The target is an alpha/beta hydrolase family protein from Hyphomicrobiales.

Target sequence: MMGGRVASMIADEMLDAGKIAGLLCLGYPFHPPAKPTQLRTKHLAGLRTPTLIVQGTRDEFGTCDEVAGYELSDRIEILWLEDGDHDLKPRKSISGFSAADHLKTTAETVAAWAARLGA

Starting nanobody, numbered sequentially along the chain: QVQLQESGGGLVQAGGSLRLSCKASGITVSLSQMTWYRQAPGKERELVALIASTGFTNTVDSVKGRFTISRDNVQNTVYLEMNNLKPEDTAVYYCNAYDNRRHRSYWGQGTQVTVSS

The two are predicted to dock like this:
Amino acid sequence: MMGGRVASMIADEMLDAGKIAGLLCLGYPFHPPAKPTQLRTKHLAGLRTPTLIVQGTRDEFGTCDEVAGYELSDRIEILWLEDGDHDLKPRKSISGFSAADHLKTTAETVAAWAARLGA
Amino acid sequence: QVQLQESGGGLVQAGGSLRLSCKASGITVSLSQMTWYRQAPGKERELVALIASTGFTNTVDSVKGRFTISRDNVQNTVYLEMNNLKPEDTAVYYCNAYDNRRHRSYWGQGTQVTVSS
């Protein structure tokens, strides 16, 4: 069982070998939940692999407010899902969005992003 | 210098319409996730509508069918078209951008919308 962090650490090697065209992460673990200053992002600043991260704005592994200050490669695109947790699930009564809304937004974005790979 | 400049707010009677604009400079709206938020007095800021970099839009249930987010990539501007306005829509409306090139979030200063009964 391999998390998105490990995949992102080997992605450029696999890209150079012609084995992948891009990386999709559903909930990236930027830091441990209780340790927001323990960043796991050093390799992300220079990442060459086209990457889509789908992230909840309240994800305890990296909230929107925290991530908006990180040094990240311009090959990384982030889709922010309002009120989503690490499982990308919102609280409907608070946010006005359902999990189904977020799933649809994710599917549409992934499809559009994947269509741009290899260009 | 990144700037988001909201405009189009004002006083309107219930049932009326307004179009808010968010003109961006220093970022490209088509490479960003653009979001309208609003904050009524004494309440938490809440999301109203978003447009993803792909052009996919989503709106919160309370304004669905009445508000429409759109963008003009040539003018580098995002709009919120607000129809059938109600007193409960009274708030300061803020534009937010998450720029996927710089990975920074930017806020406008807000524009007041007041809906009288």

All structures and outcomes here are computed, so predictions, not assays, decide each verdict.

## Variant 1: F56Y and N100L

Would F56Y with N100L hurt the binder's predicted grip on the target?

Result: Yes, predicted binding weakens sharply, and the starting design remains the current lead. F56 in CDR2 rests against the target's helical K104, T105 and E108, while N100 in CDR3 touches target E77 and hydrogen-bonds to the I78 backbone. The variant has no reliable pose. Tyrosine adds a hydroxyl and leucine removes a hydrogen-bonding amide, but either could be responsible.

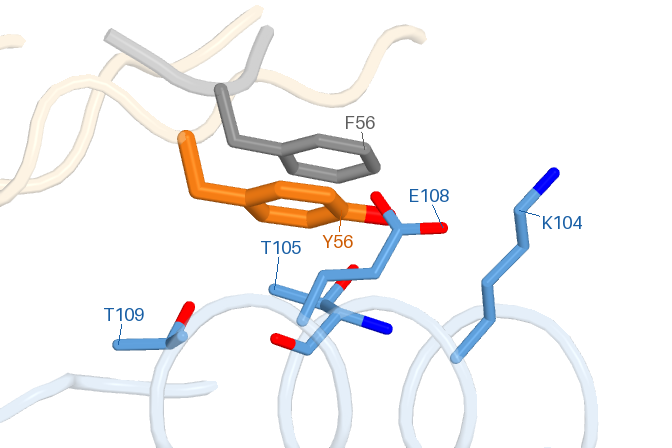
F56Y beside target K104, T105 and E108, with the old side chain gray, the new one orange and target residues blue. Each close-up shows one of several predicted models, with close polar atoms joined by dashes; some don't hold up in repeat predictions, and the text doesn't count them.

## Variant 2: T54V

Should I expect T54V to leave binding intact, or change it?

Result: Expect it to stay about the same, so the mutation is not kept. In CDR2, threonine and valine both lie against the target's helical T109 and A112. Their similar branched shapes probably make them interchangeable in this setting.

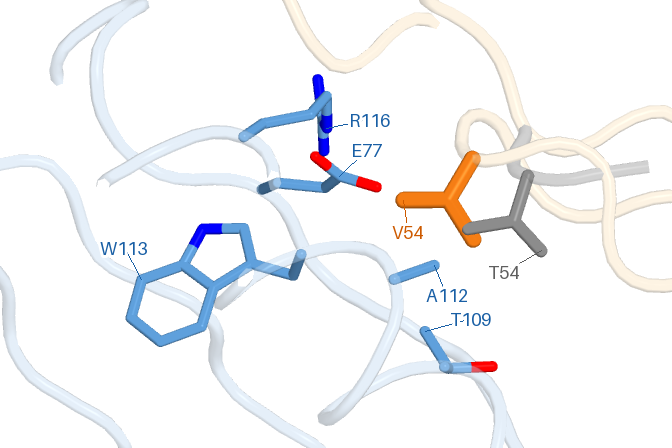
T54V beside target T109, A112 and W113.

## Variant 3: Y98M

Does Y98M cost us anything in predicted binding?

Result: Yes, a great deal, and it is dropped. Y98 in CDR3 covers a hydrophobic patch formed by target A68, I78 and W80. With methionine, the complex cannot be placed with confidence. Methionine is also hydrophobic, which suggests that the patch needs a broad, rigid ring.

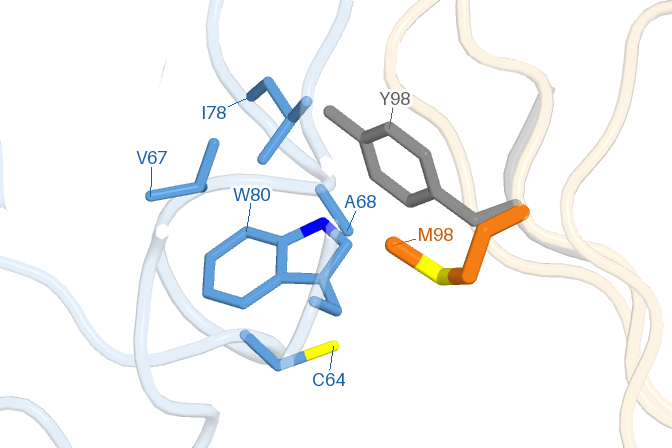
Y98M beside target A68, I78 and W80.

## Variant 4: S53N and R104T

What's the likely effect of S53N with R104T?

Result: Likely a large loss in binding, so neither is kept. S53 in CDR2 hydrogen-bonds to target E77. The binder's R104, in CDR3, lies against target G69 and hydrogen-bonds to the Y70 backbone. Asparagine is bulkier than serine and threonine lacks arginine's reach, but with no dependable pose and two mutations, the cause is unresolved.

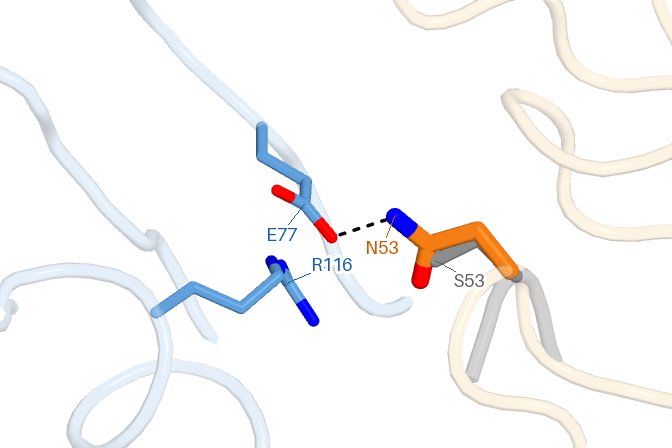
S53N beside target E77 and R116.

## Variant 5: H103N

Would H103N hurt the binder's modelled grip?

Result: Yes, predicted binding falls steeply, and histidine stays. H103 in CDR3 nestles against target L72, I76 and I78 and hydrogen-bonds to the backbone of S73 and I76. The variant yields no credible pose. Asparagine can form hydrogen bonds, but probably cannot replace the ring's reach and packing.

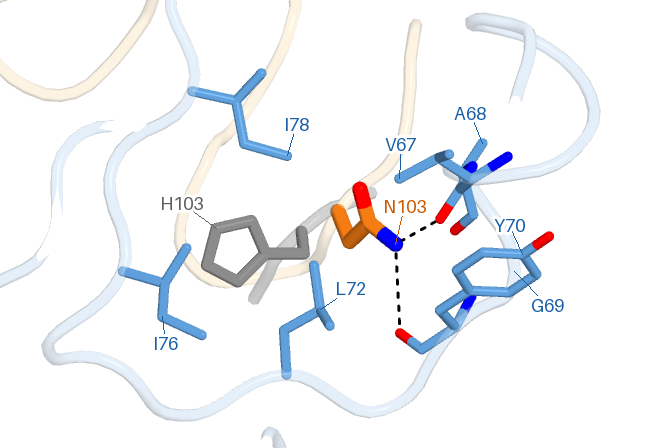
H103N beside target L72, I76 and I78.

## Variant 6: Y98R

Should I expect Y98R to preserve binding, or change it?

Result: Expect a change, much for the worse, so it is set aside. Tyrosine's fit against target A68, I78 and W80 gives way to an uncertain pose. Arginine, like methionine, is flexible and not aromatic, and its charge is probably unwelcome on this nonpolar surface.

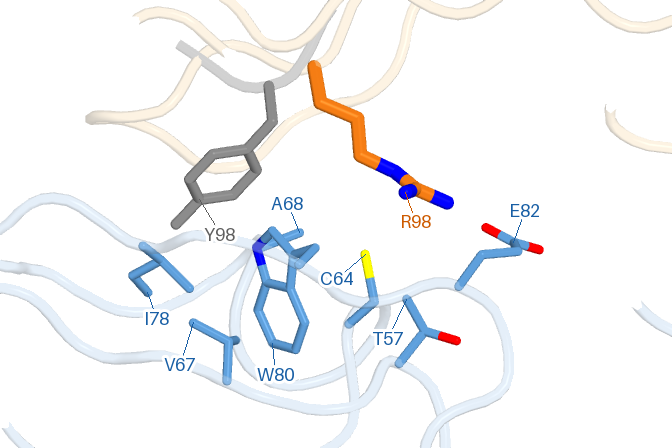
Y98R beside target A68, I78 and W80.

## Variant 7: F56A

Does F56A cost us any predicted binding?

Result: No, predicted binding improves, and this becomes the current lead. The phenylalanine leaned on target K104, T105 and E108, whereas alanine only grazes T105, E108 and T109. In the binder's framework, V60 gains contact with target F97, and D61 forms a backbone-to-backbone hydrogen bond with target G96. Removing a bulky ring from this polar helix face may let the binder settle closer.

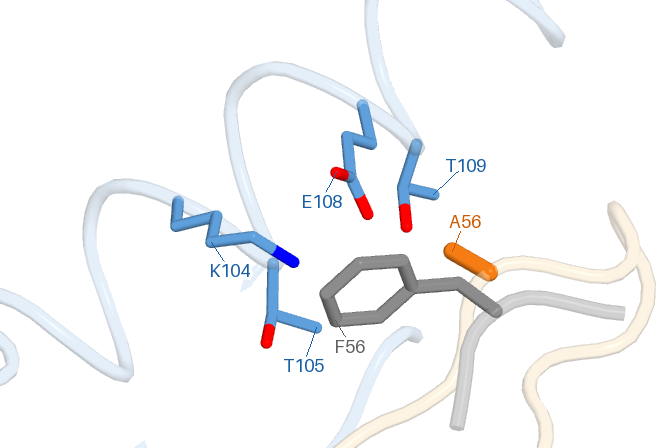
F56A beside target K104, T105, E108 and T109.

## Variant 8: Y98W

What's the likely effect of Y98W?

Result: Likely a gain in binding, and it joins F56A in the current lead. Tryptophan keeps the contacts with target A68, I78 and W80 and also reaches V67. The binder's H103 gives up its hydrogen bond to the target's S73 backbone and its packing against I76 and I78. Wider aromatic coverage of the patch apparently outweighs those losses.

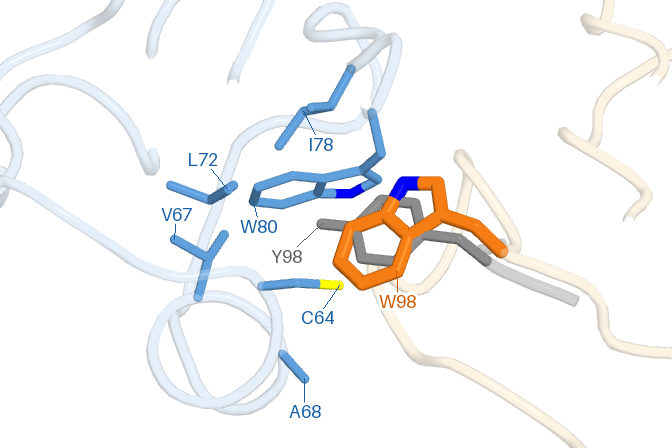
Y98W beside target V67, A68, I78 and W80.

## Variant 9: T54V

Would T54V hurt the predicted grip now that the binder carries A56 and W98?

Result: No, it is predicted to improve it, and it enters the current lead. Valine keeps threonine's contacts with target T109 and A112 and adds W113, a good partner for a methyl group in place of a hydroxyl. The same mutation was neutral in variant 2, so the intervening changes may have brought W113 within reach.

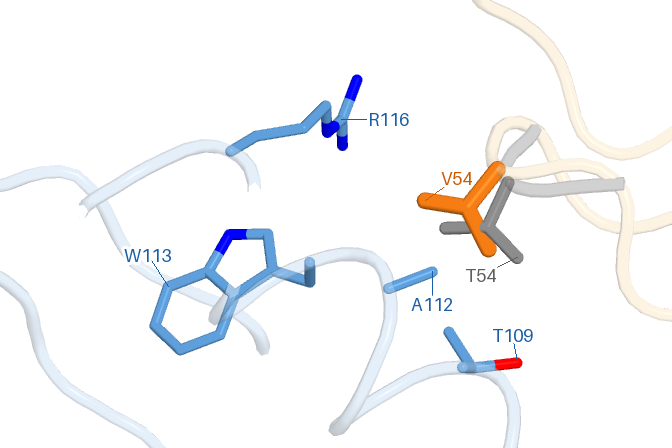
T54V beside target T109, A112, W113 and R116.

## Variant 10: L50W

Should I expect L50W to leave binding intact, or alter it?

Result: Expect it to become much weaker, so leucine stays. L50 in CDR2 only brushes target T105, while tryptophan presses against target L81 and F97. However, two hydrogen bonds disappear: binder Y37 to target E82, and binder N58 to the target's D101 backbone. The large ring probably pushes these neighbours out of position.

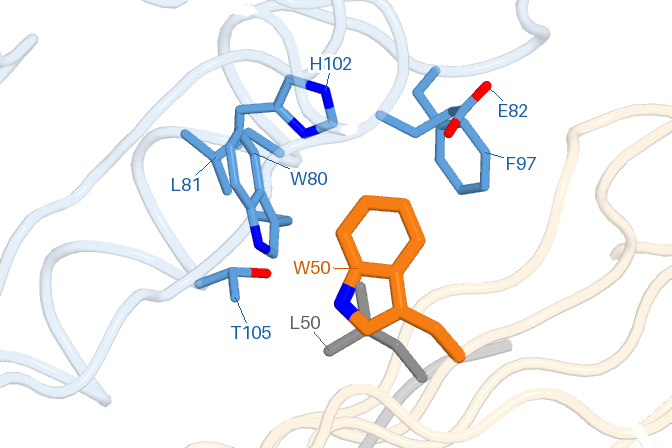
L50W beside target L81, E82, F97 and T105.

## Variant 11: Q33F and H103F

Do Q33F and H103F together cost us anything in predicted binding?

Result: Yes, the predicted loss is large, and both are dropped. Q33 in CDR1 lies against target W80 and hydrogen-bonds to its backbone. In the current lead, H103 touches target L72 and hydrogen-bonds to the backbone of G69, L72 and I76. No trustworthy pose emerges. Phenylalanine's side chain cannot supply hydrogen bonds at either site, though this pair cannot show which matters more.

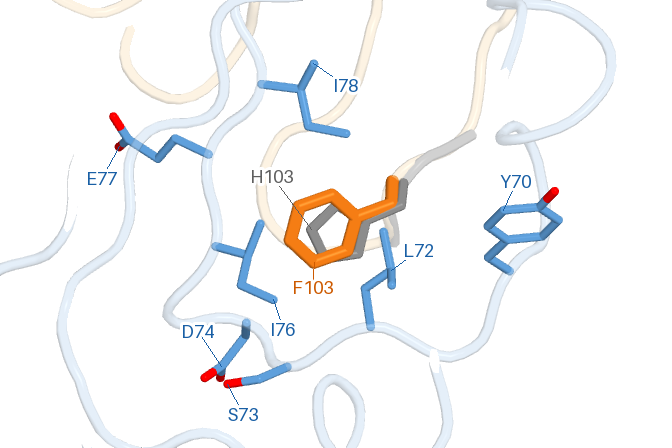
H103F, with the variant laid onto the earlier design's pose, beside target L72, S73 and I76.

## Variant 12: W98Y

What's the likely effect of W98Y?

Result: Likely a loss in binding, so tryptophan is retained. Tyrosine still covers target A68, I78 and W80 but misses V67. The binder's H103 recovers its contacts with target S73, I76 and I78 while losing its bond to the L72 backbone, and binder Y37 loses its bond to target E82. As in variant 8, the larger ring appears to suit the patch better.

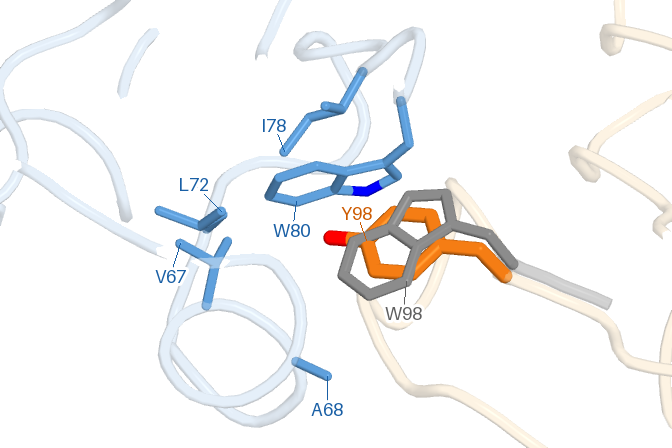
W98Y beside target V67, A68, I78 and W80.

## Variant 13: N58H

Would N58H hurt the binder's computed hold on the target?

Result: Yes, predicted binding drops heavily, and the current lead stands. N58 in CDR2 touches target F97 and hydrogen-bonds to T105 and the D101 backbone. Histidine keeps only the F97 contact. Binder L50 picks up F97, but V60 leaves target G96 and F97, and Y37 loses its bond to E82. The compact amide seems to provide a bonding geometry that the ring cannot match.

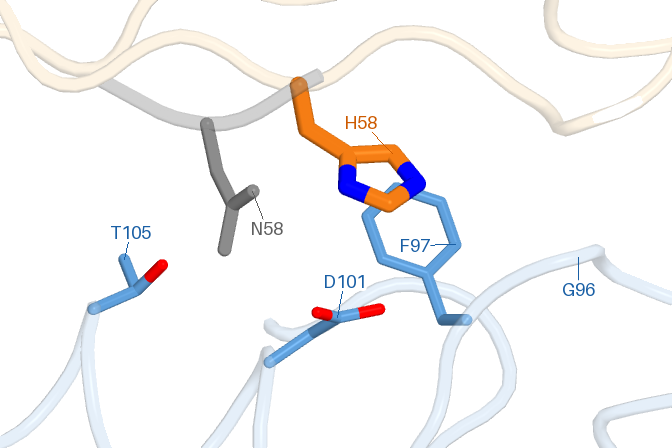
N58H beside target G96, F97, D101 and T105.

## Variant 14: H103F

Should I expect H103F alone to leave binding intact, or change it?

Result: Expect a change for the worse, so it is not kept. Phenylalanine retains the backbone-to-backbone bond with target G69 and packs against L72, S73, I76 and I78, but loses histidine's hydrogen bonds to the L72 and I76 backbone. Together with H103N, this suggests that the site needs both a ring and polar atoms. The steeper fall in variant 11 hints that Q33F added harm.

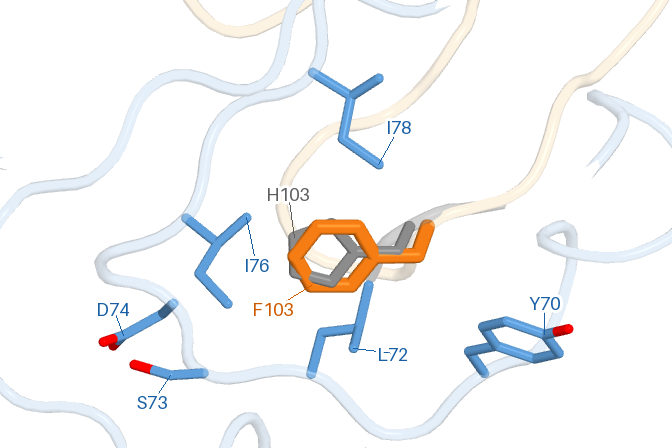
H103F beside target L72, S73, I76 and I78.

## Variant 15: N58P and N100D

Does pairing N58P with N100D cost us predicted binding?

Result: Yes, by a wide margin, and neither is carried forward. Proline at 58 merely rests on target T105, losing both of asparagine's hydrogen bonds and its F97 contact. Aspartate at 100 keeps the E77 contact and the bond to the I78 backbone, but places a negative charge next to that target glutamate. Binder V54 gains contact with target R116. Either the lost bonds or the repulsion could explain the decline.

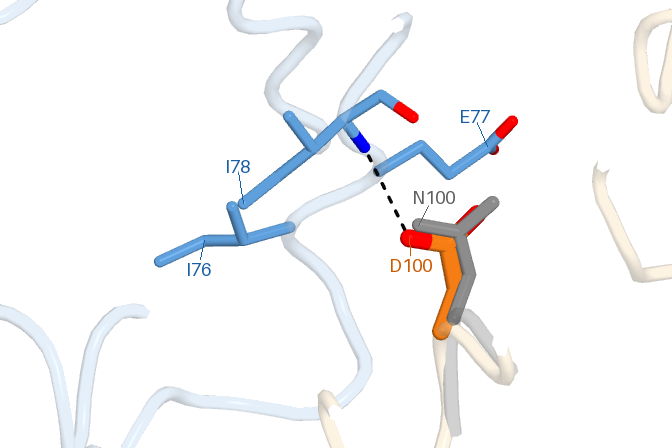
N100D beside target I76, E77 and I78.

## Variant 16: N100D

What's the likely effect of N100D by itself?

Result: Likely a large loss in binding, so asparagine stays. Aspartate again preserves the contact with target E77 and the bond to the I78 backbone, leaving repulsion from E77 as the probable cause. This mutation is enough to account for a steep fall in variant 15, so proline's share there remains unknown.

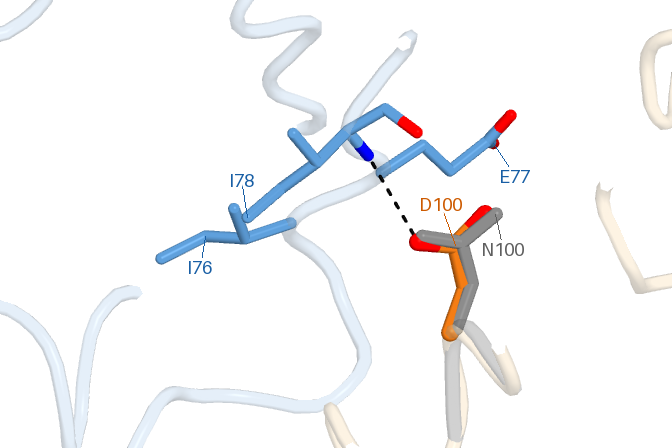
N100D beside target E77 and its neighbours I76 and I78.

## Variant 17: S53Q and R104E

Would S53Q with R104E hurt the binder's predicted grip?

Result: No, predicted binding improves, and both enter the current lead. S53 now only skims target E77 and R116, whereas the longer glutamine packs against E77. At binder position 104, glutamate touches target G69 just as arginine did, so the contacts do not show what the charge reversal contributes. Binder V54 also reaches target R116, and H103 regains I78. Neither mutation can be credited alone.

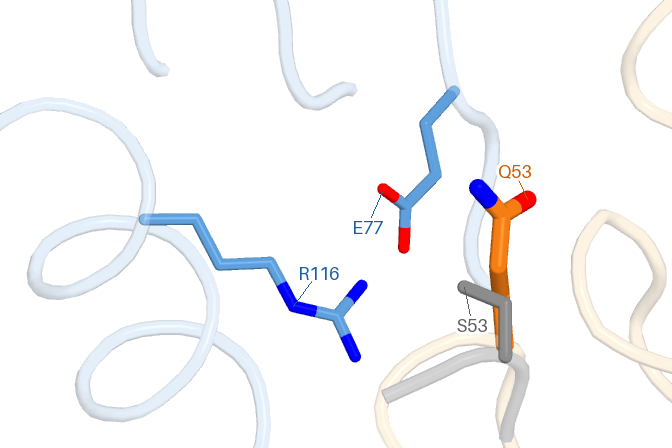
S53Q beside target E77 and R116.

## What this target wants

The best design overall is variant 17, carrying S53Q, T54V, F56A, Y98W and R104E. Its interface is modelled with confidence, and it is predicted to bind far better than the starting nanobody.

Final sequence: QVQLQESGGGLVQAGGSLRLSCKASGITVSLSQMTWYRQAPGKERELVALIAQVGATNTVDSVKGRFTISRDNVQNTVYLEMNNLKPEDTAVYYCNAWDNRRHESYWGQGTQVTVSS

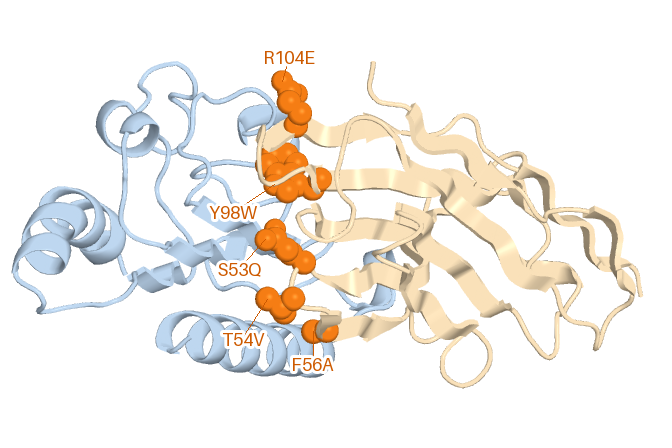
The final complex, with the target pale blue, the binder pale orange and the side chains that differ from the start as orange spheres.

In CDR3, the predictions favor a large aromatic residue at 98, where tryptophan covers target C64, V67, A68, I78 and W80. They also favor polar side chains that bond to the target's exposed backbone: histidine at 103 by I76, neutral asparagine at 100 by I78 and, less directly tested, CDR1's glutamine at 33 by W80.

In CDR2, they favor valine at 54 against target T109, A112, W113 and R116, a small residue at 56, and asparagine at 58 for its bonds to target D101 and T105. Binder Q53 and E104 are supported only as a pair.

Other modelled contacts were never mutated. Binder Y37 bonds to target E82, and L47, V60 and D61 meet the loop containing target G96 and F97. Binder K64 and R101 form salt bridges with target D101 and D74 respectively, while binder R71 sits near the like-charged target R116.

The predictions argue against flexible, non-aromatic residues at 98, bulky rings at 50 or 56, a negative charge at 100, and swaps that trade the hydrogen bonds at 58 or 103 for packing alone.